Workshop notes: fitting a minibinder to a PepSY-like domain

The target is a putative beta-lactamase-inhibitor-like PepSY-like domain-containing protein from unclassified bacteria; the sequence shown may be one domain of it.

Target sequence: MKHTPLFALTLLTAVSLTSCRHHDGQTAAVDALPATAQTFVQTHFSDKQVAAVRHDRDILDGDYEVIFTDGASIDFTRSGAWEEVKDRDADGVPAAIIPQPILDHVAANHAGQHVVQISREATGYDVELSSTLELEFDANGVFLRYDN

The site has two characters. Helical residues F7, L11, A14 and V15 offer a greasy patch, while the strands and loops are crowded with acids, among them D56, D58, E65, D75, E84, E121, D126, E134 and E136. A few basic residues, R54, K86 and R88, interrupt that negative surface.

The binder is a 94-residue minibinder, and its starting version meets the acids with many lysines and arginines.

Starting binder sequence: VRHQVKKLKKIAKLPPPKRARALNRLAFKIAREYGHPALYAPFEIEGPSEEIYEIFKNPRNRGYLIRFLENAAPKLPEKKRIRLLEAIKKVLAA

Predicted structure:
Amino acid sequence: MKHTPLFALTLLTAVSLTSCRHHDGQTAAVDALPATAQTFVQTHFSDKQVAAVRHDRDILDGDYEVIFTDGASIDFTRSGAWEEVKDRDADGVPAAIIPQPILDHVAANHAGQHVVQISREATGYDVELSSTLELEFDANGVFLRYDN
Amino acid sequence: VRHQVKKLKKIAKLPPPKRARALNRLAFKIAREYGHPALYAPFEIEGPSEEIYEIFKNPRNRGYLIRFLENAAPKLPEKKRIRLLEAIKKVLAA
């Protein structure tokens, strides 16, 4: 089959079936995570079942990903520090991992909502709420702006 | 969407084969988060970065990725979906 639009659609279907059974060619057990990442998962997500652990050495950021059976996920740096947490269940991202100033802002300004996604880097935090509203905070957890 | 755009800026700085792999993985994460993850993972392609890069050299394959993501992110408001797709198109064109 040639590289035509029809071939590409057929290839995508075949790859889709393969991709459902294998992620990125590398799947690692929880034991392959850095110790700090293992502790983080056990401390904050012990109530969830791990569906997959991925290690992608070709990416500069997010070297490890833990995917839970309910669809929640965590990205870790090479050293094992969390970089992104997604948890869209009824309780959302566990409050213990969220900086207190961010929790305070959400409680004061967005009553009835909770954090479903948080990511961090040296400059600050990006947060998504259960309403899909996106917020940006600096590295100290001080609110900067809404991202519409 | 803002955090995905930040990731796309970092991905754009990678060498082309690693960029293609990272973009393919991000597309799969978007589909899993905002779409129907149980039915398809069509854009998480197995293999070395070089093979994934060769697939996305073909502009038809890049177009199919974009069309798929347009349909795989129904939970995003239209403005945010357009912003995310425009950012992805820029990385694909680089």

Every structure here is modelled, and every ranking comes from a computer's scoring of those models, not from a measurement. Each round tests its substitutions on the running best, which at first is the starting binder.

1. Problem: On helix 5, K80 reaches the target's T132, E134 and N148. What does K80E do?
Solution: The variant ranks worse, so the starting binder remains the running best. K80's side chain hydrogen-bonds to the backbone of T132, forms a salt bridge with E134 and rests against N148. The model gives no reliable placement for E80, so its contacts are unknown. A likely reason for the drop is charge: glutamate cannot pair with E134 and should be repelled by it.

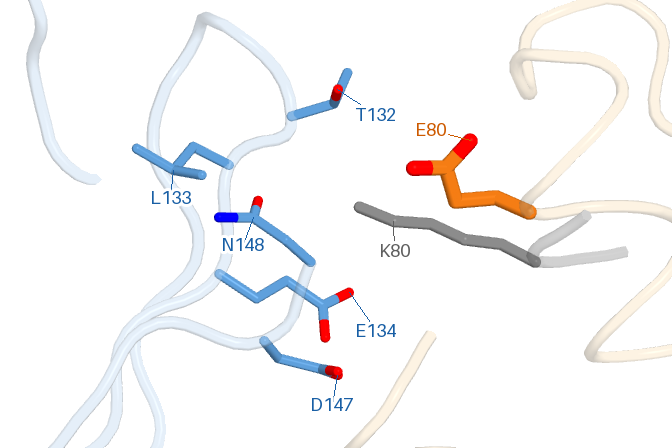
Close-up of K80E, with the old side chain in gray, the new one in orange and target residues T132, L133, E134, D147 and N148 in blue. Throughout, dashed lines are the polar contacts of just the one model drawn; the text follows the consensus of the predictions, so the two can differ.

2. Problem: Helix 1 carries R2 near the target's E134, E136 and D147, and K10 near its E121. What happens with R2Y and K10R together?
Solution: The pair ranks far worse, and the running best stands. R2 makes a salt bridge with E136, packs against E136 and D147, and uses its backbone to hydrogen-bond with E134 and D147; K10 makes a salt bridge with E121. The variant's interface is not predicted reliably. K10R keeps its positive charge while R2Y gives one up, which may matter beside E136, but the round cannot separate the two.

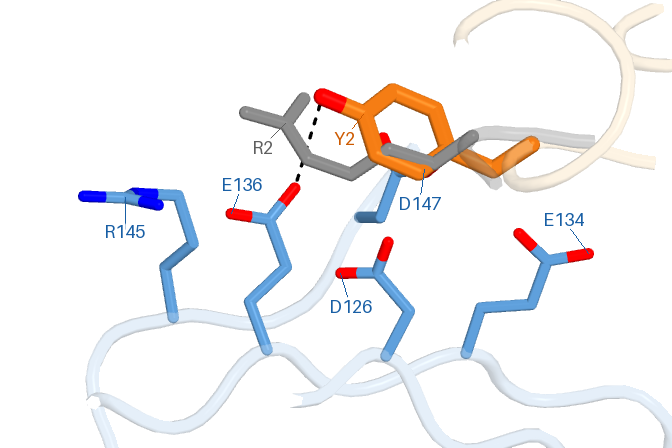
Close-up of R2Y with target residues D126, E134, E136, R145 and D147.

3. Problem: K10 pairs with the target's E121, and E44, in a loop, pairs with its R54. What if both charges are reversed, as K10D and E44R?
Solution: Predicted binding is reduced, and the running best is kept. Besides its salt bridge to R54, E44 has a backbone hydrogen bond to S19. Where the new side chains settle is uncertain. Each swap would set like charges against each other, acid near E121 and base near R54, which probably hurts, though neither can be blamed alone.

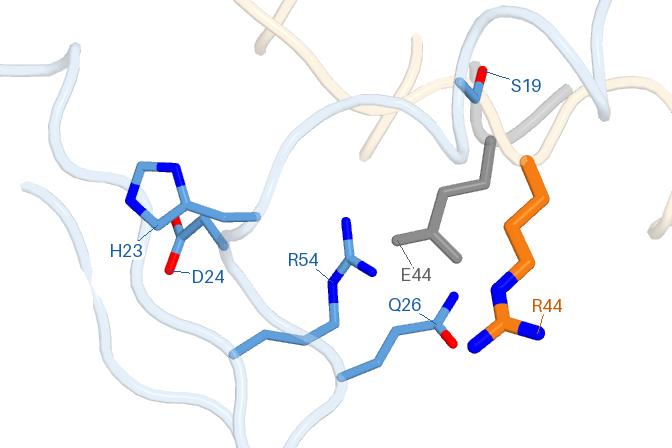
Close-up of E44R with target residues S19, H23, D24, Q26 and R54.

4. Problem: On helix 2, E33 forms salt bridges with the target's K86 and R88 but also sits close to its acidic E128. What does the shorter acid do, in E33D?
Solution: The variant ranks better and becomes the running best. D33 keeps its packing and salt bridge with K86, gives up R88, and no longer crowds E128. The pose shifts too: K7 loses a salt bridge with D75, R25 loses one with D56, and R32 comes near K86. Relief from the repulsion at E128 is a plausible gain, but the contacts do not fully account for the result.

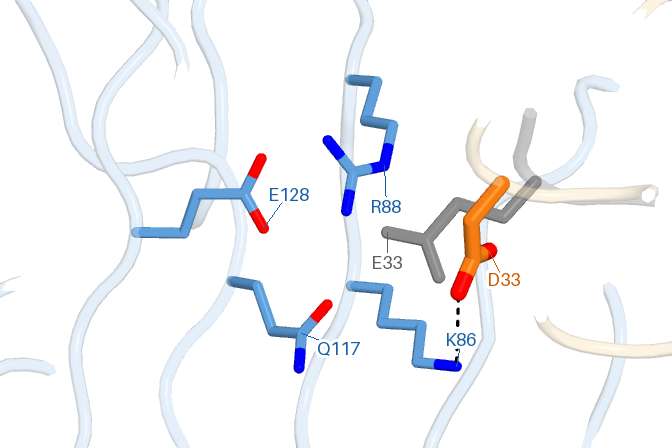
Close-up of E33D with target residues K86, R88, Q117 and E128.

5. Problem: R2 still holds a salt bridge with the target's E136, while A38, in a loop, has no steady contact. What do R2V and A38E do together?
Solution: This pair is predicted to bind better, and both substitutions enter the running best. V2 loses the salt bridge but packs on E134 and D147, with a backbone hydrogen bond to E134. E38 touches nothing steadily. As the pose moves, K6 trades its salt bridge with E121 for one with E136, and H3 packs on S119. K6 may therefore cover the charge R2 leaves behind; which substitution earns the gain is unresolved.

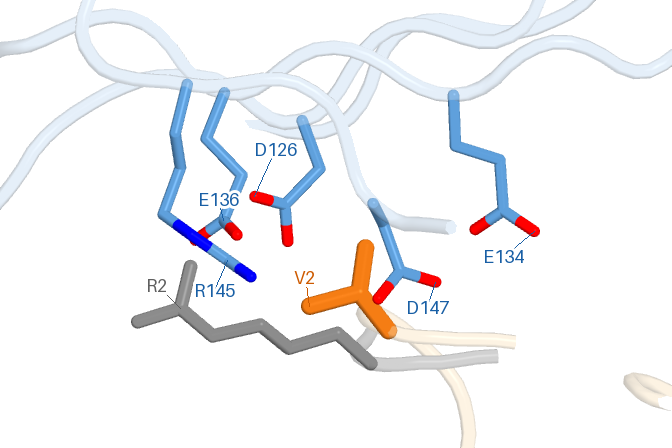
Close-up of R2V with target residues D126, E134, E136, R145 and D147.

6. Problem: E46, in a loop, forms a salt bridge with the target's R54 and meets T18 through packing and a backbone hydrogen bond. Does E46R change the ranking?
Solution: Predicted binding is essentially unchanged, and the running best stays as it was. R46 leaves T18 and lies against R54, like charge beside like charge. That would suggest a penalty, yet none appears, and the listed contacts do not say why.

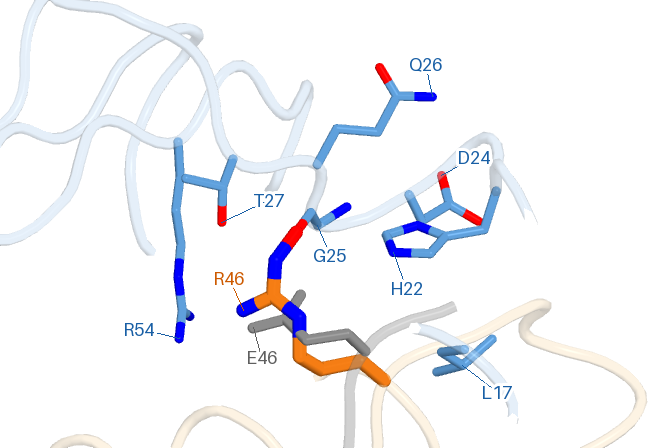
Close-up of E46R with target residues L17, H22, D24, G25, Q26, T27 and R54.

7. Problem: P48 lies in a loop with no steady target contact. What happens with P48L?
Solution: It ranks worse and is not carried forward. L48 makes no steady contact either, so the visible differences lie elsewhere. The pose shifts, and the binder's R21 loses salt bridges with D56 and D58 while K6 loses its packing on D126. R25 gains packing and a salt bridge with D56, perhaps too little to make up for the lost charge pairs.

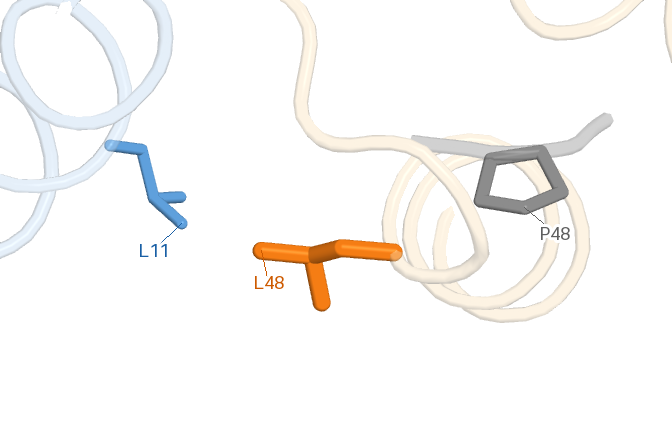
Close-up of P48L, with the old binder laid onto the new pose and target residue L11 drawn.

8. Problem: In the running best's pose, neither F43 nor E44 holds a steady target contact. What do F43K and E44R do together?
Solution: The pair is predicted to bind worse, so the running best remains. K43 finds no partner, and R44 only grazes the target's S19. Elsewhere the binder's R25 gains D56, K29 gains a salt bridge with E65, and R21 loses its salt bridge with D56. These changes do not explain the drop, and the two substitutions cannot be told apart here.

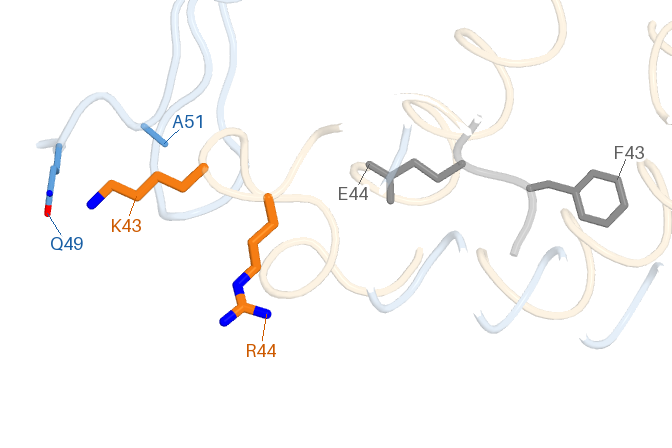
Close-up of F43K and E44R, with the old binder laid onto the new pose and target residues Q49 and A51 drawn.

9. Problem: V1, at the start of the chain, hydrogen-bonds through its backbone to the target's E134. Can a polar side chain serve there, as V1N?
Solution: The variant ranks far worse, and V1 stays in the running best. N1 packs on E134 but loses the backbone hydrogen bond. Its neighbors suffer as well: V2 no longer packs on E134, and H3 drops its hydrogen bond to S119. Losing this anchoring around E134 is the likeliest cause.

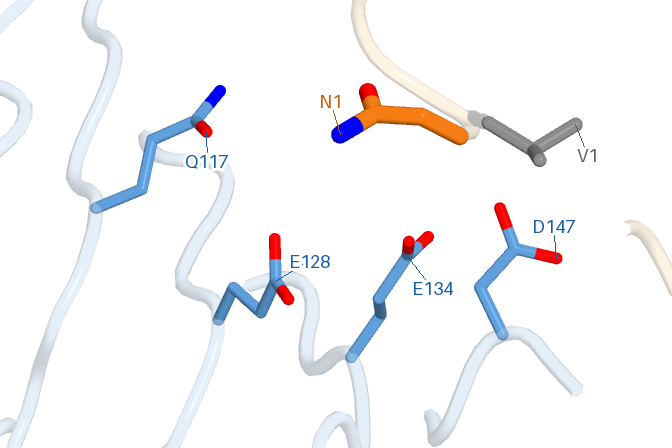
Close-up of V1N with target residues Q117, E128, E134 and D147.

10. Problem: V2 meets the target's E134 and D147, D33 pairs with K86, and K80 holds T132 and E134. What if all three change, as V2N, D33Y and K80N?
Solution: Predicted binding is much reduced, and none of the three is kept. The model offers no trustworthy interface for the variant. Tyrosine and asparagine carry no charge, so the salt bridges from D33 to K86 and from K80 to E134 cannot form. That probably contributes, but the share owed to each substitution is unknown.

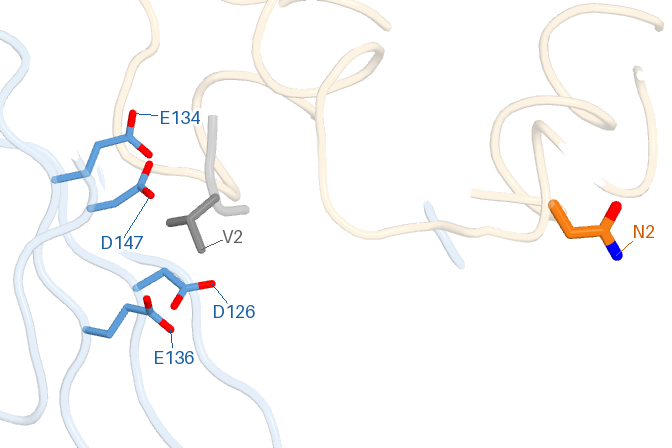
Close-up of V2N, with the variant laid onto the earlier design's pose and target residues D126, E134, E136 and D147 drawn.

11. Problem: K75 sits in a loop away from any steady target contact. What does K75R do?
Solution: The ranking is about the same, and the running best keeps K75. R75 also makes no steady contact. One positive side chain replaces another away from the interface, so little change is unsurprising.

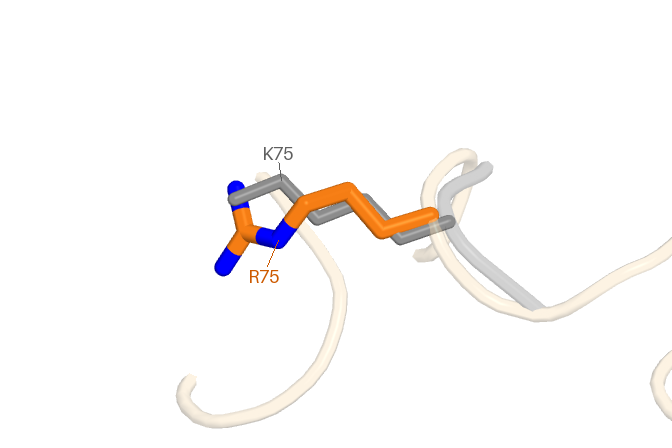
Close-up of K75R, where no target residue is close enough to be drawn.

12. Problem: On helix 2, K29 pairs with the target's D75; L65 on helix 4 and P74 in a loop have no steady contact. What do K29E, L65M and P74K do together?
Solution: The trio ranks better and joins the running best. E29 forms a salt bridge with K86 but lies near the acidic E65. M65 lightly meets F7, and K74 touches nothing. With a shifted pose, H3 gains a hydrogen bond to Q117 and a backbone one to E134 while losing S119; K7 packs on L60, and K6 no longer packs on D126. The new pairing with K86 may help, but no single substitution can claim the gain.

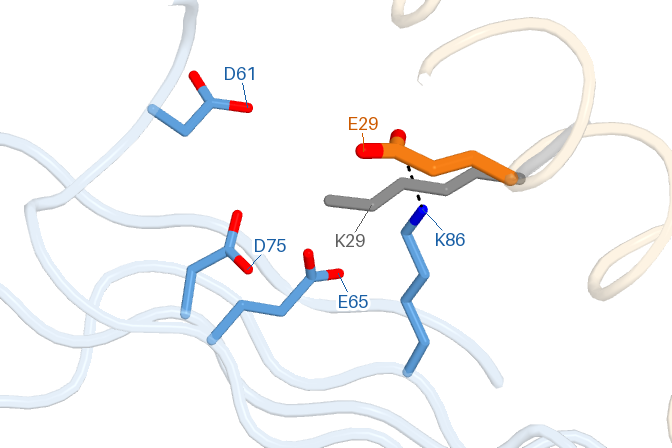
Close-up of K29E with target residues D61, E65, D75 and K86.

13. Problem: F43 now brushes the target's L12 and R21 from its loop. What does F43K do on its own?
Solution: It is predicted to bind better and becomes part of the running best. K43 has no steady contact, so any benefit is indirect. H3 regains a hydrogen bond to S119 and K10 a salt bridge with E121, while K7 loses L60, P37 loses D70, and E29 comes close to D75. A charged side chain may simply suit this exposed loop better than a greasy one.

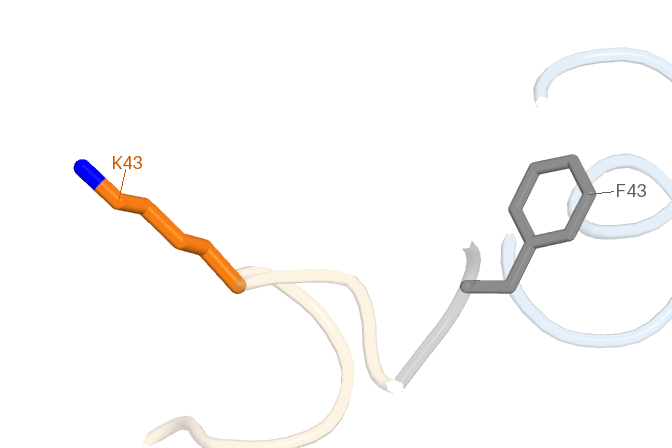
Close-up of F43K, with the old binder laid onto the new pose and no target residue close enough to be drawn.

14. Problem: H3 hydrogen-bonds to the target's E84, Q117 and S119, packs on E84, and uses its backbone to reach E134. K80 hydrogen-bonds to T132. What do H3S and K80H do together?
Solution: The pair ranks worse, and the running best is unchanged. S3 keeps only the hydrogen bonds to E84 and Q117, and H80 makes just slight contact with T132, E134 and D147. Serine's smaller side chain probably fills less of the space, but K80H may matter as much.

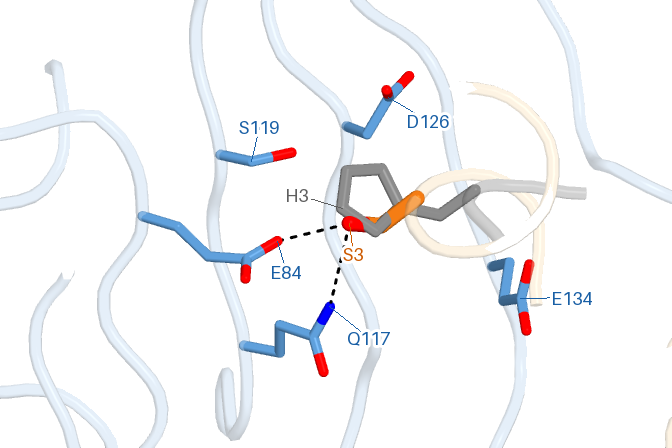
Close-up of H3S with target residues E84, Q117, S119, D126 and E134.

15. Problem: V1 keeps its backbone hydrogen bond to the target's E134, and the binder's R21 forms salt bridges with D56 and D58. What do V1N and R21K do together?
Solution: Predicted binding is reduced, and both original residues stay in the running best. K21 keeps both salt bridges and its packing on D58. N1 hydrogen-bonds to E134 through its side chain, but the backbone bond is gone, a plausible weakness. Y40 also loses its hydrogen bond to the backbone of T69, and E46 its packing on R54, so the cause remains shared.

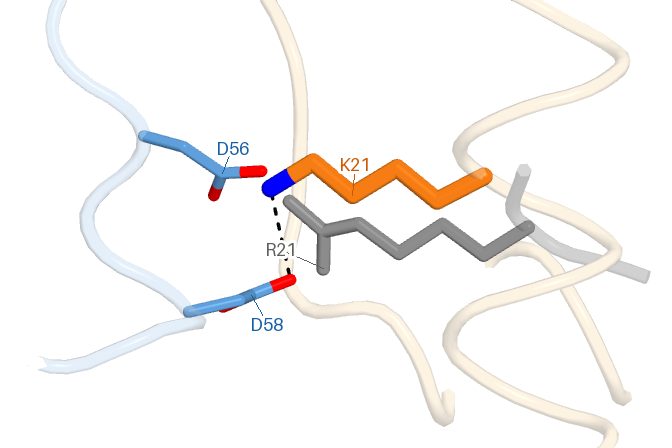
Close-up of R21K with target residues D56 and D58.

16. Problem: K6 forms salt bridges with the target's D126 and E136, and F68, on helix 4, packs on L11. What do K6Y and F68L do together?
Solution: The pair ranks far worse, leaving the running best in place. Y6 packs on E121 but has no charge to pair with D126 or E136, a likely loss. L68 moves its packing to A8 and L12. H3 loses Q117 and its backbone bond to E134, and R25 loses packing on R54. F68L cannot be cleared of blame.

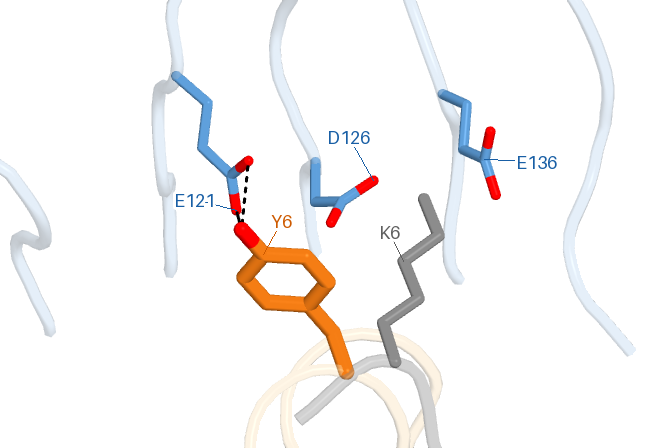
Close-up of K6Y with target residues E121, D126 and E136.

The best design overall is the one reached in round 13. It carries R2V, K29E, E33D, A38E, F43K, L65M and P74K, and it ranks far better than the starting binder.

Final binder sequence: VVHQVKKLKKIAKLPPPKRARALNRLAFEIARDYGHPELYAPKEIEGPSEEIYEIFKNPRNRGYMIRFLENAAKKLPEKKRIRLLEAIKKVLAA

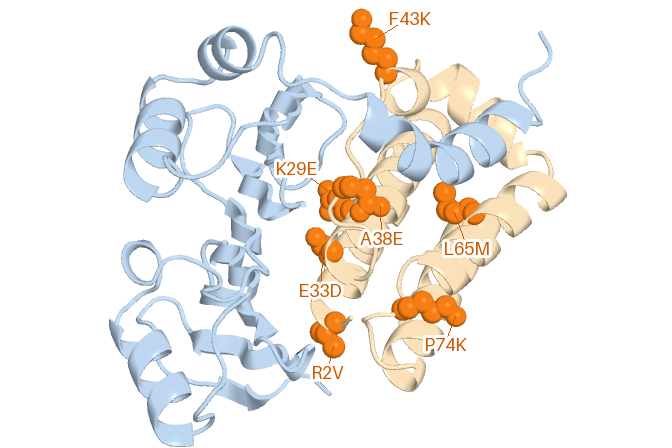
The whole final complex, with the target in pale blue, the binder in pale orange and the side chains that differ from the start as orange spheres.

What does this target want from a binder? The predictions favor a basic face toward its acids: K6 for D126 and E136, K7 for E84, K10 for D61 and E121, and R21, R25 and R32 for D56, D58 and E65. Neutral or acidic replacements at 6 and 10 appear only in losing rounds, though always with a partner substitution.

At the chain's start, the predictions favor V1 and V2, whose backbones hold E134, followed by H3, which reaches E84, Q117 and S119. Asparagine at position 1 loses both times, once alone. On helix 5, K80 suits T132 near E134; glutamate there ranks worse on its own.

Near K86 and R88 the preference flips to acid, and a short one: D33 ranks better than E33. E29 also pairs with K86, but its value is known only from a group. The greasy patch calls for greasy side chains, such as F28 and F68 against L11, and I55 and F56 against F7.

Finally, avoid treating residues without contacts as free choices. P48L ranks worse and F43K better, though neither new side chain touches the target steadily. Be wary of arginine at 44, which loses in both of its pairings, and remember E46R, where a seemingly bad charge swap changes almost nothing.